The binder covers a surface of a bacterial TIGR01777 family protein where hydrophobic side chains from helices and strands lie beside loops and charged residues. It is a helical minibinder of 64 residues.

Target sequence: MRKIIITGATGLIGTHICEELSNRGDELTIFSRNIDKAKSRLPFANEYVEWNYGKPDEWKNQLNSKDAVIHLAGANLFGKRWTEDYKKKIIESRESSTRNIVNAIAEAKVKPKVFICASGVGYYGDSGDNVLTENSSPGNSFIAEVCKSWEGIASEVEKFGVRSVSIRTAIVLDKKEGALEKMILPFKFFVGGTLSSGKQWFPWIHIQDLVKIYLFALDNNEINGGVNASSPNPVRLKELTDEIGKILRRPSFFKVPAFALKIALGEFADEVLASIKVIPEKLEKHNFNFEFGNLRNALEDLLKGSSTG

Starting binder: MIEEWVAKYESLNPEERKKFLGSQVKKWLADGGYAAWFSDAPDDDLDEETAAVLELSRLLDADQ

Predicted structure:
């Protein structure tokens, strides 16, 4: 039994992590700006703490005697179209929240043993066909700089003897929420297909494997630094969309020209079209076992289901 | 936008509902909706058009 602080717990990833931790008997302290929502989504948690960055004295002492912190809070990089205001929200929400947690860890008399922080495969930026491992350099795009900054701030806890893990998350596939729900819409109306040529590498991960990666990082002291949370079988976008079309029995012929995306999305189009061929080298070296590492098996689980329901 | 689209949807018979949502999905894609493919953001973090097409899609799924 461990005592775990979790930020961002009401999101897709956080909800699944909290369920698994609770099922194995860990004690959960939820840091949230919206306590009522947290209690509604996560009624099985042990404690709920209002997390106001401007009033650290109201929450920072919770870090004392906790075994771990899992920090998921922050605006999603692809949640909304990139306006200057939204780009500010991205920077402020993750950098400020991460800085405040790091400061609280630094001040704690009995520090947590590990700080696990969400990051993204956007850390690497568009890298064409180059195979990306955790030793690869960060890219130079807006997203790459933001991920680099988040990870830099998070890693400061190492100065205080706290293990730091940054989970560089691929595109998370879940049926009910997230990316996949949006991806299948065009197929339902017979306009499914690719973005540009579809030859760009599309890093993906099944939600259950991502949850297992967080628990693996929590449980294994040799895991530190950046961790690629992506399937060991990278695919090109066309392969993904063709498999979706096959499973849904829908056409997959539509191709969105790159110039059309640039007109509609501006700067954001470059990130949408980025080619990121990432492999989970660190996880494989430490004998992590993917349950849904194969794309077809993952999509069948998410789109057809194997439940009795 | 969402309220207007839901009201329009609810005024339609099942076949018209499918056609209406199909038109809105095609417009959404033309407006750059493909960006949402890279997001696991909850609905309140999504742009209004994306949230609206998802709401209509869930309504259609519930209609069976």
């Amino acid at each position: 039994m461990r005592k775990i602080i979790i930020t961002g717990a009401t999101g897709l990833i956080g909800t699944h992590i909290c369920e698994e931790l609770s099922n194995r008997g860990d004690e959960l302290t939820i840091f949230s700006r919206n306590i009522d929502k947290a209690k509604s989504r996560l009624p099985f948690a042990n404690e709920y703490v209002e997390w106001n960055y401007g009033k650290p004295d109201e929450w920072k002492n919770q870090l004392n005697s906790k075994d771990a912190v899992i920090h998921l809070a922050g605006a999603n990089l692809f949640g909304k179209r990139w306006t200057e205001d939204y780009k500010k929200k991205i920077i402020e929400s993750r950098e400020s929240s991460t800085r405040n947690i790091v400061n609280a860890i630094a001040e704690a008399k009995v520090k947590p043993k590990v700080f696990i922080c969400a990051s993204g495969v956007g850390y690497y930026g568009d890298s064409g066909d180059n195979v990306l491992t955790e030793n690869s350099s960060p890219g130079n795009s807006f997203i790459a700089e933001v991920c680099k900054s988040w990870e830099g701030i998070a890693s400061e806890v190492e100065k205080f003897g706290v293990r730091s893990v940054s989970i560089r998350t691929a595109i998370v596939l879940d049926k009910k929420e997230g990316a996949l729900e949006k991806m299948i819409l065009p197929f339902k109306f017979f306009v499914g297909g690719t973005l540009s040529s579809g030859k760009q590498w599309f890093p993906w991960i099944h939600i259950q494997d991502l949850v297992k990666i967080y628990l693996f990082a929590l449980d294994n002291n040799e895991i530190n630094g950046g961790v690629n949370a992506s399937s060991p079988n990278p695919v090109r976008l066309k392969e993904l969309t063709d498999e979706i079309g096959k499973i849904l029995r829908r056409p997959s012929f539509f191709k969105v020209p790159a110039f059309a995306l640039k007109i509609a999305l501006g700067e954001f189009a470059d990130e949408v079209l980025a080619s990121i061929k990432v492999i989970p080298e660190k996880l494989e070296k430490h004998n992590f076992n993917f349950e849904f590492g194969n794309l077809r098996n993952a999509l069948e689980d998410l789109l057809k289901g194997s439940s009795t329901g | 936008m969402i309220e207007e689209w839901v009201a329009k949807y609810e005024s339609l018979n099942p076949e018209e509902r499918k056609k209406f949502l199909g038109s809105q999905v095609k417009k959404w894609l033309a407006d750059g909706g493909y960006a949402a493919w890279f997001s696991d953001a909850p609905d309140d973090d999504l742009d209004e058009e994306t949230a609206a097409v998802l709401e209509l899609s869930r309504l259609l799924d519930a209609d069976q």

All structures and binding outcomes here come from computation, not measurement. Each variant makes substitutions in the baseline, the best binder so far, and is compared with it.

## Variant 1: W37L and A41Q

Binder W37, in helix 3, rests against target K182, M183, L195 and T241, while loop residue A41 touches target N76. What would you anticipate from W37L with A41Q?

Prediction: A decline in binding. Q41 still touches target N76, but L37 reaches only target K182 and P186. Leucine probably fills the space less well than tryptophan, though neither substitution is tested alone.

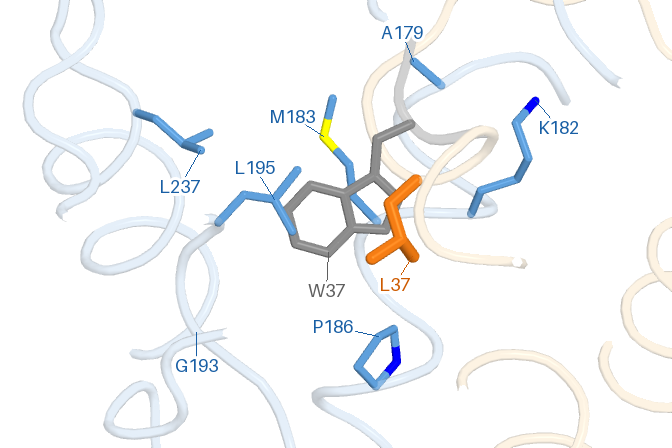
W37L near target K182, M183 and L195, with the old side chain gray, the new one orange and target residues blue. These views use one predicted model apiece and draw its polar contacts as dashes; some don't hold up in repeat predictions, and the text doesn't count them.

## Variant 2: D31L and A35S

Binder D31, in helix 2, grazes target A264, and A35, in helix 3, sits against target L265 and F268. Are D31L and A35S tolerated without loss of affinity?

Prediction: Yes, with affinity about unchanged. S35 keeps alanine's partners, plausibly because it is also small, and L31 only brushes the target. The baseline stays.

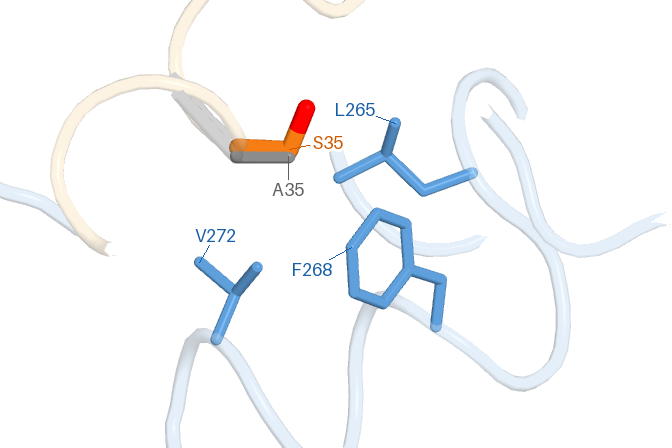
A35S beside target L265, F268 and V272.

## Variant 3: S39D and S57D

Binder loop residue S39 hydrogen-bonds to the backbone of target F78, and through its own backbone to target A179 and K182. Binder S57, in helix 4, grazes target L185 and K188. Where does S39D with S57D stand against the baseline?

Prediction: Far behind, with no reliable bound arrangement. Aspartate cannot donate a hydrogen bond as serine's hydroxyl does, which may matter at either site.

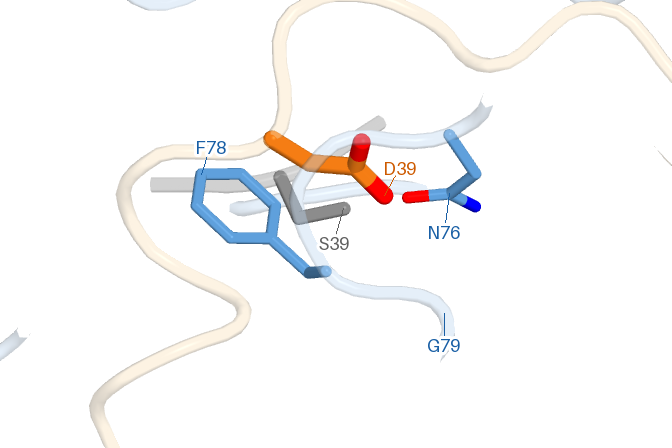
S39D near target N76, F78 and G79.

## Variant 4: D40N and D45E

In the binder's loop, D40 lightly touches target L12, I13, N76 and G178, and D45 skims target G79 and K80. Would D40N with D45E raise or lower binding?

Prediction: Raise it, most likely. N40 settles against target L12 and G178 and hydrogen-bonds to the A179 backbone, while E45 hydrogen-bonds to target N76. Asparagine's donor group, glutamate's longer reach, or both may help. This becomes the baseline.

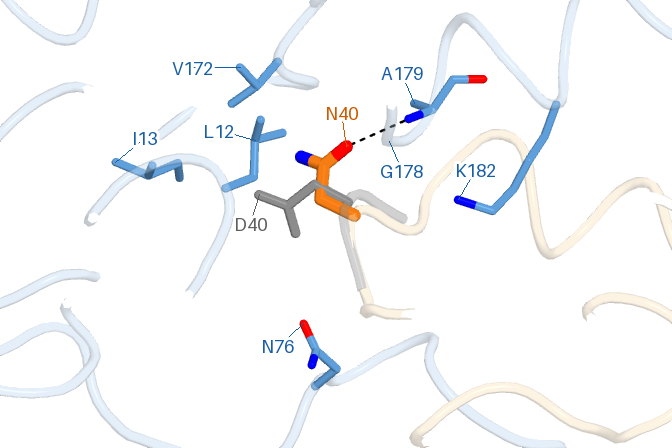
D40N among target L12, G178 and A179.

## Variant 5: K18T and L21F

In binder helix 2, K18 grazes target F189 and L21 rests on it. Is binding enhanced by K18T with L21F?

Prediction: No, it is diminished. T18 meets target F190 and F21 stays on target F189. Helix 2 gains further contacts, but binder W37 loses target L195, so the bulkier ring may shift the binder unfavorably.

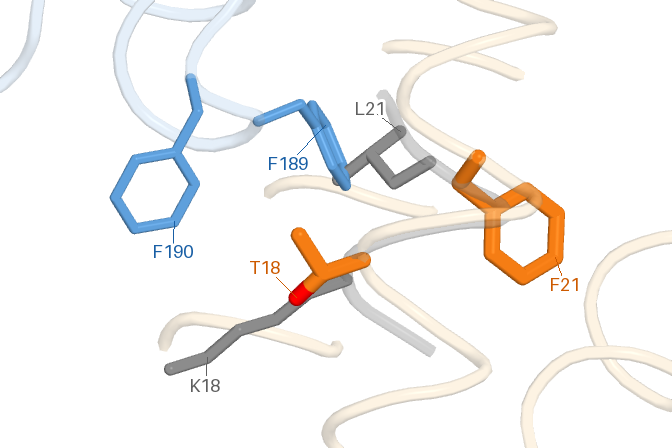
L21F and K18T by target F189 and F190, with the old binder laid onto the new pose.

## Variant 6: L46E and S57D

Binder loop residue L46 lies against target G79 and K182, and binder S57 now hydrogen-bonds to target K188. What would you expect from L46E with S57D?

Prediction: A large decline, with no convincing complex. Added negative charge may be costly in an already acidic binder. S57D has now appeared in two large setbacks, but never alone.

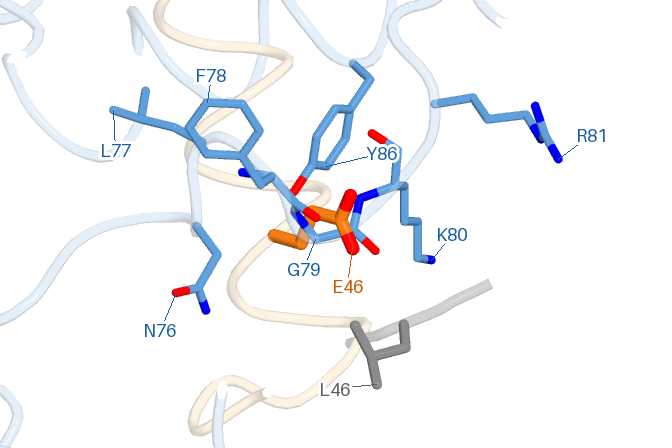
L46E near target G79, K80 and R81, with the variant laid onto the earlier design's pose.

## Variant 7: K18R and L21V

Binder K18 still only brushes target F189, the ring that binder L21 leans on. Can K18R and L21V be made without losing affinity?

Prediction: Yes, and affinity even improves. R18 hydrogen-bonds to the backbone of target K188, and V21 keeps target F189. Farther away, binder N40 gains a hydrogen bond to the target V172 backbone. Arginine's reach and valine's compactness may together seat the binder better. Both substitutions carry forward.

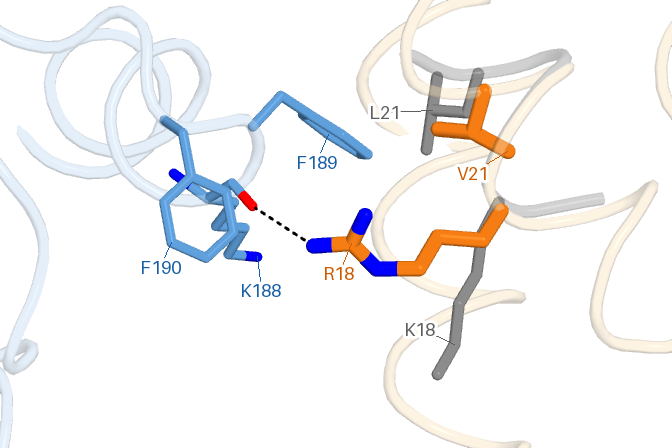
K18R and L21V beside target K188, F189 and F190.

## Variant 8: F38H and D61E

Binder F38, in helix 3, nestles among target F78, I171, L195, F202 and V272. Binder D61, in helix 4, forms a salt bridge with target K188. Where does F38H with D61E stand relative to the baseline?

Prediction: Far behind. E61 preserves the bridge, while H38 hydrogen-bonds to the target V172 backbone but loses target L195. A polar ring in this hydrophobic pocket is a plausible cost, although D61E may contribute.

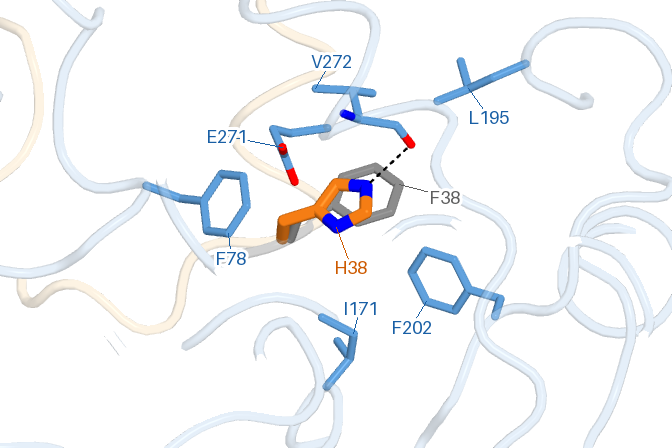
F38H among target F78, I171, L195, F202 and V272.

## Variant 9: N40D and E49Q

Binder N40 hydrogen-bonds to the backbones of target A170 and V172, and binder E49, in helix 4, pairs with target K80. Should N40D with E49Q raise or lower binding?

Prediction: Lower it, most likely. D40 turns to target L12 and N76, and neutral Q49 has no steady partner. Losing the backbone bonds, the salt bridge or both could explain the decline.

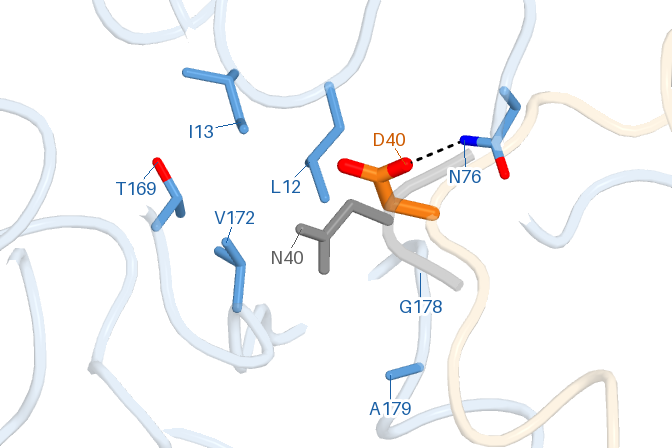
N40D near target L12, N76 and V172.

## Variant 10: F38W and R58E

Binder F38 occupies the pocket around target I171 and F202, while binder R58, in helix 4, forms a salt bridge with target E181. Do F38W and R58E enhance binding?

Prediction: No, it is greatly diminished, and the binder's placement becomes uncertain. Tryptophan may crowd the pocket, and glutamate may repel target E181.

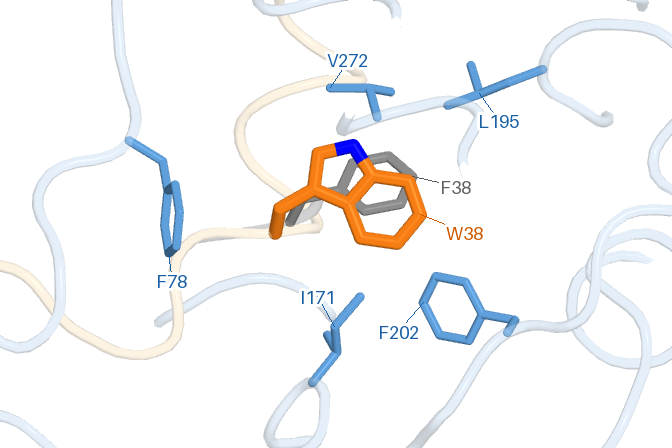
F38W among target F78, I171, L195, F202 and V272.

## Variant 11: Y34R and L54A

Binder Y34, in helix 3, contacts target L195, V256 and L261, and binder L54, in helix 4, lies along target E181 and K182. What outcome would you anticipate for Y34R with L54A?

Prediction: A steep decline, without a dependable binding mode. Arginine would bring charge to a hydrophobic patch and alanine would remove packing, so either could be responsible.

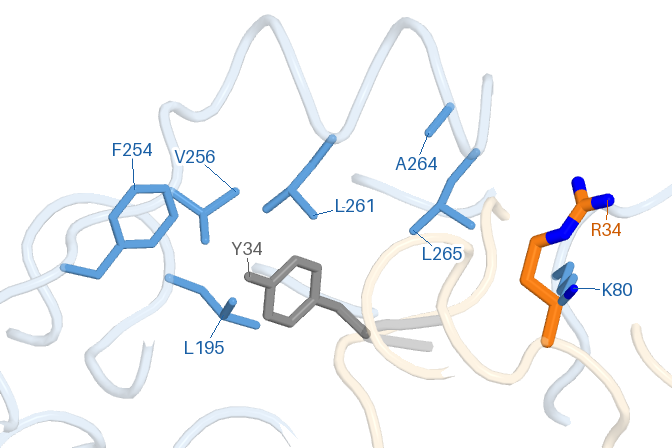
Y34R near target L195, V256 and L261, with the variant laid onto the earlier design's pose.

## Variant 12: L29V and D31S

In binder helix 2, L29 rests on target P186, and D31 skims target K80 and A264. Is affinity preserved with L29V and D31S?

Prediction: No, affinity falls. V29 keeps target P186 and adds F254, while S31 stays peripheral. These local contacts do not explain the loss, though binder N40 also lets go of target V172.

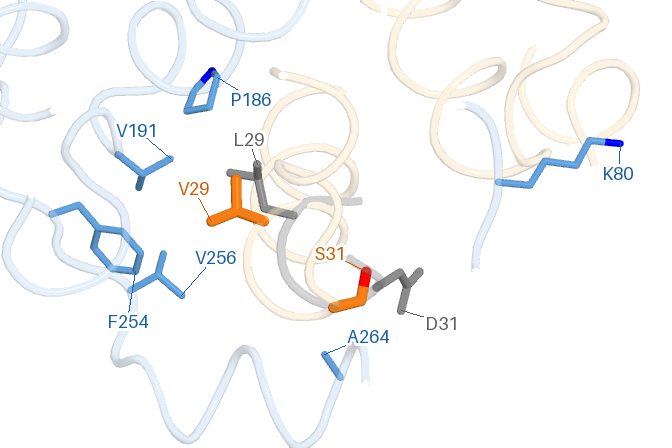
L29V and D31S near target K80, P186, F254 and A264.

## Variant 13: D44Y and S57I

Binder loop residue D44 forms salt bridges with target K37 and R41, and binder S57 hydrogen-bonds to target K188. How does D44Y with S57I compare with the baseline?

Prediction: It falls far behind, with no trustworthy pose. Tyrosine lacks the charge and isoleucine the hydroxyl that these interactions use, which may account for the result.

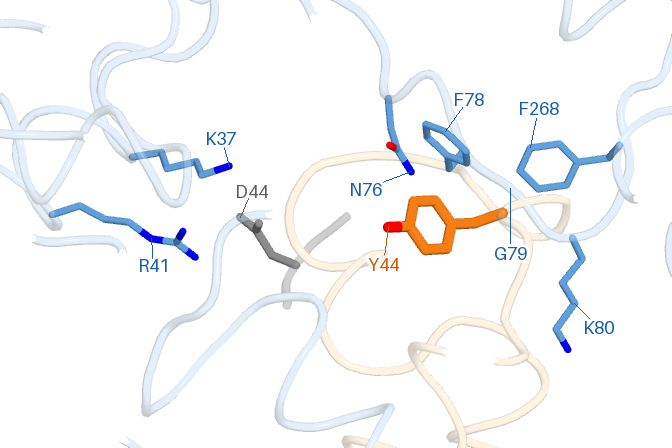
D44Y near target K37 and R41, with the variant laid onto the earlier design's pose.

## Variant 14: A41D and R58I

Binder A41 touches target N76, and binder R58 pairs with target E181. Would A41D with R58I strengthen or weaken binding?

Prediction: Weaken it greatly, most likely, leaving the bound arrangement unresolved. Isoleucine cannot keep the salt bridge, and aspartate adds charge to an acidic loop. Either may be costly.

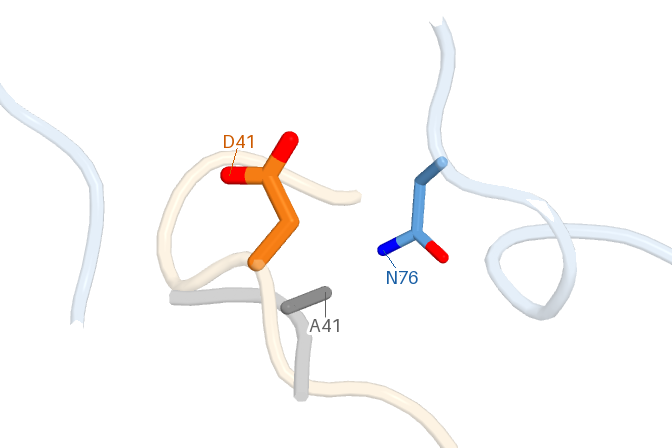
A41D beside target N76.

## Variant 15: D47T and T50V

Binder loop residue D47 forms a salt bridge with target K80, and binder T50, in helix 4, leans on target K182. Is binding enhanced by D47T with T50V?

Prediction: No, it is sharply diminished. Both new residues merely brush the target, and binder W28 loses target K182. The missing bridge and looser packing may combine.

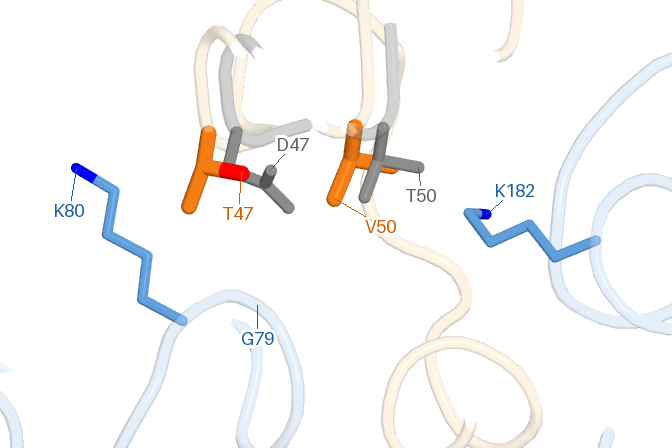
D47T and T50V near target G79, K80 and K182.

## Variant 16: N40V and D44S

Binder N40 bonds to the backbones of target A170 and V172, while binder D44 pairs with target K37 and R41. What would you expect from N40V with D44S?

Prediction: A large decline. V40 touches target L12 and V172 without those hydrogen bonds, and S44 finds no lasting partner. Nonpolar contact apparently cannot make up for the lost polar interactions.

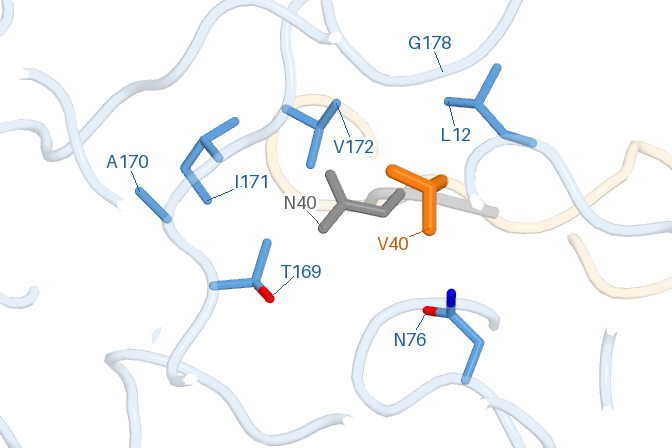
N40V among target L12, A170 and V172.

## What the target favors

The best design is variant 7, carrying K18R, L21V, D40N and D45E, and it is predicted to bind far better than the start.

Final binder: MIEEWVAKYESLNPEERRKFVGSQVKKWLADGGYAAWFSNAPDDELDEETAAVLELSRLLDADQ

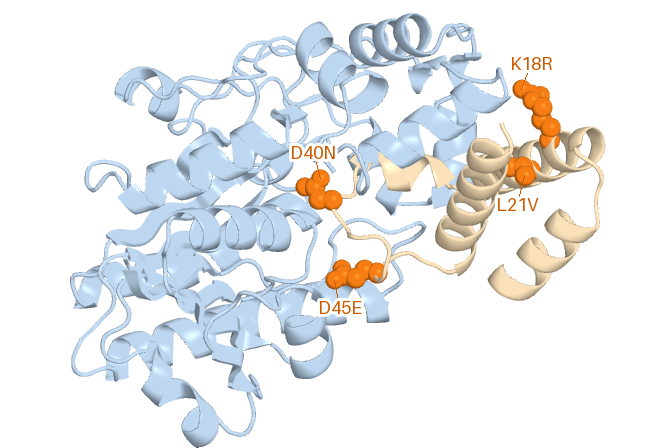
The whole final complex, with the target pale blue, the binder pale orange and the side chains that differ from the start as orange spheres.

The predictions favor an aromatic core of binder Y34, W37 and F38 on the hydrophobic surface around target L195, with a small residue at binder position 35. Near target K188 and F189, they favor binder R18 together with compact V21.

In the binder's loop, they favor serine at 39 and asparagine at 40 for hydrogen bonding, though N40's advantage is never separated from accompanying substitutions. Around the edge, they favor complementary charges: binder D44 with target K37 and R41, binder D47 and E49 with target K80, binder R58 with target E181, and binder D61 with target K188, which also bonds to binder S57.

Because substitutions come in pairs, individual blame remains an inference. The predictions argue against resizing the core aromatics or making them more polar, removing the salt bridges, and placing acids at binder positions 39, 40, 41, 46 or 57.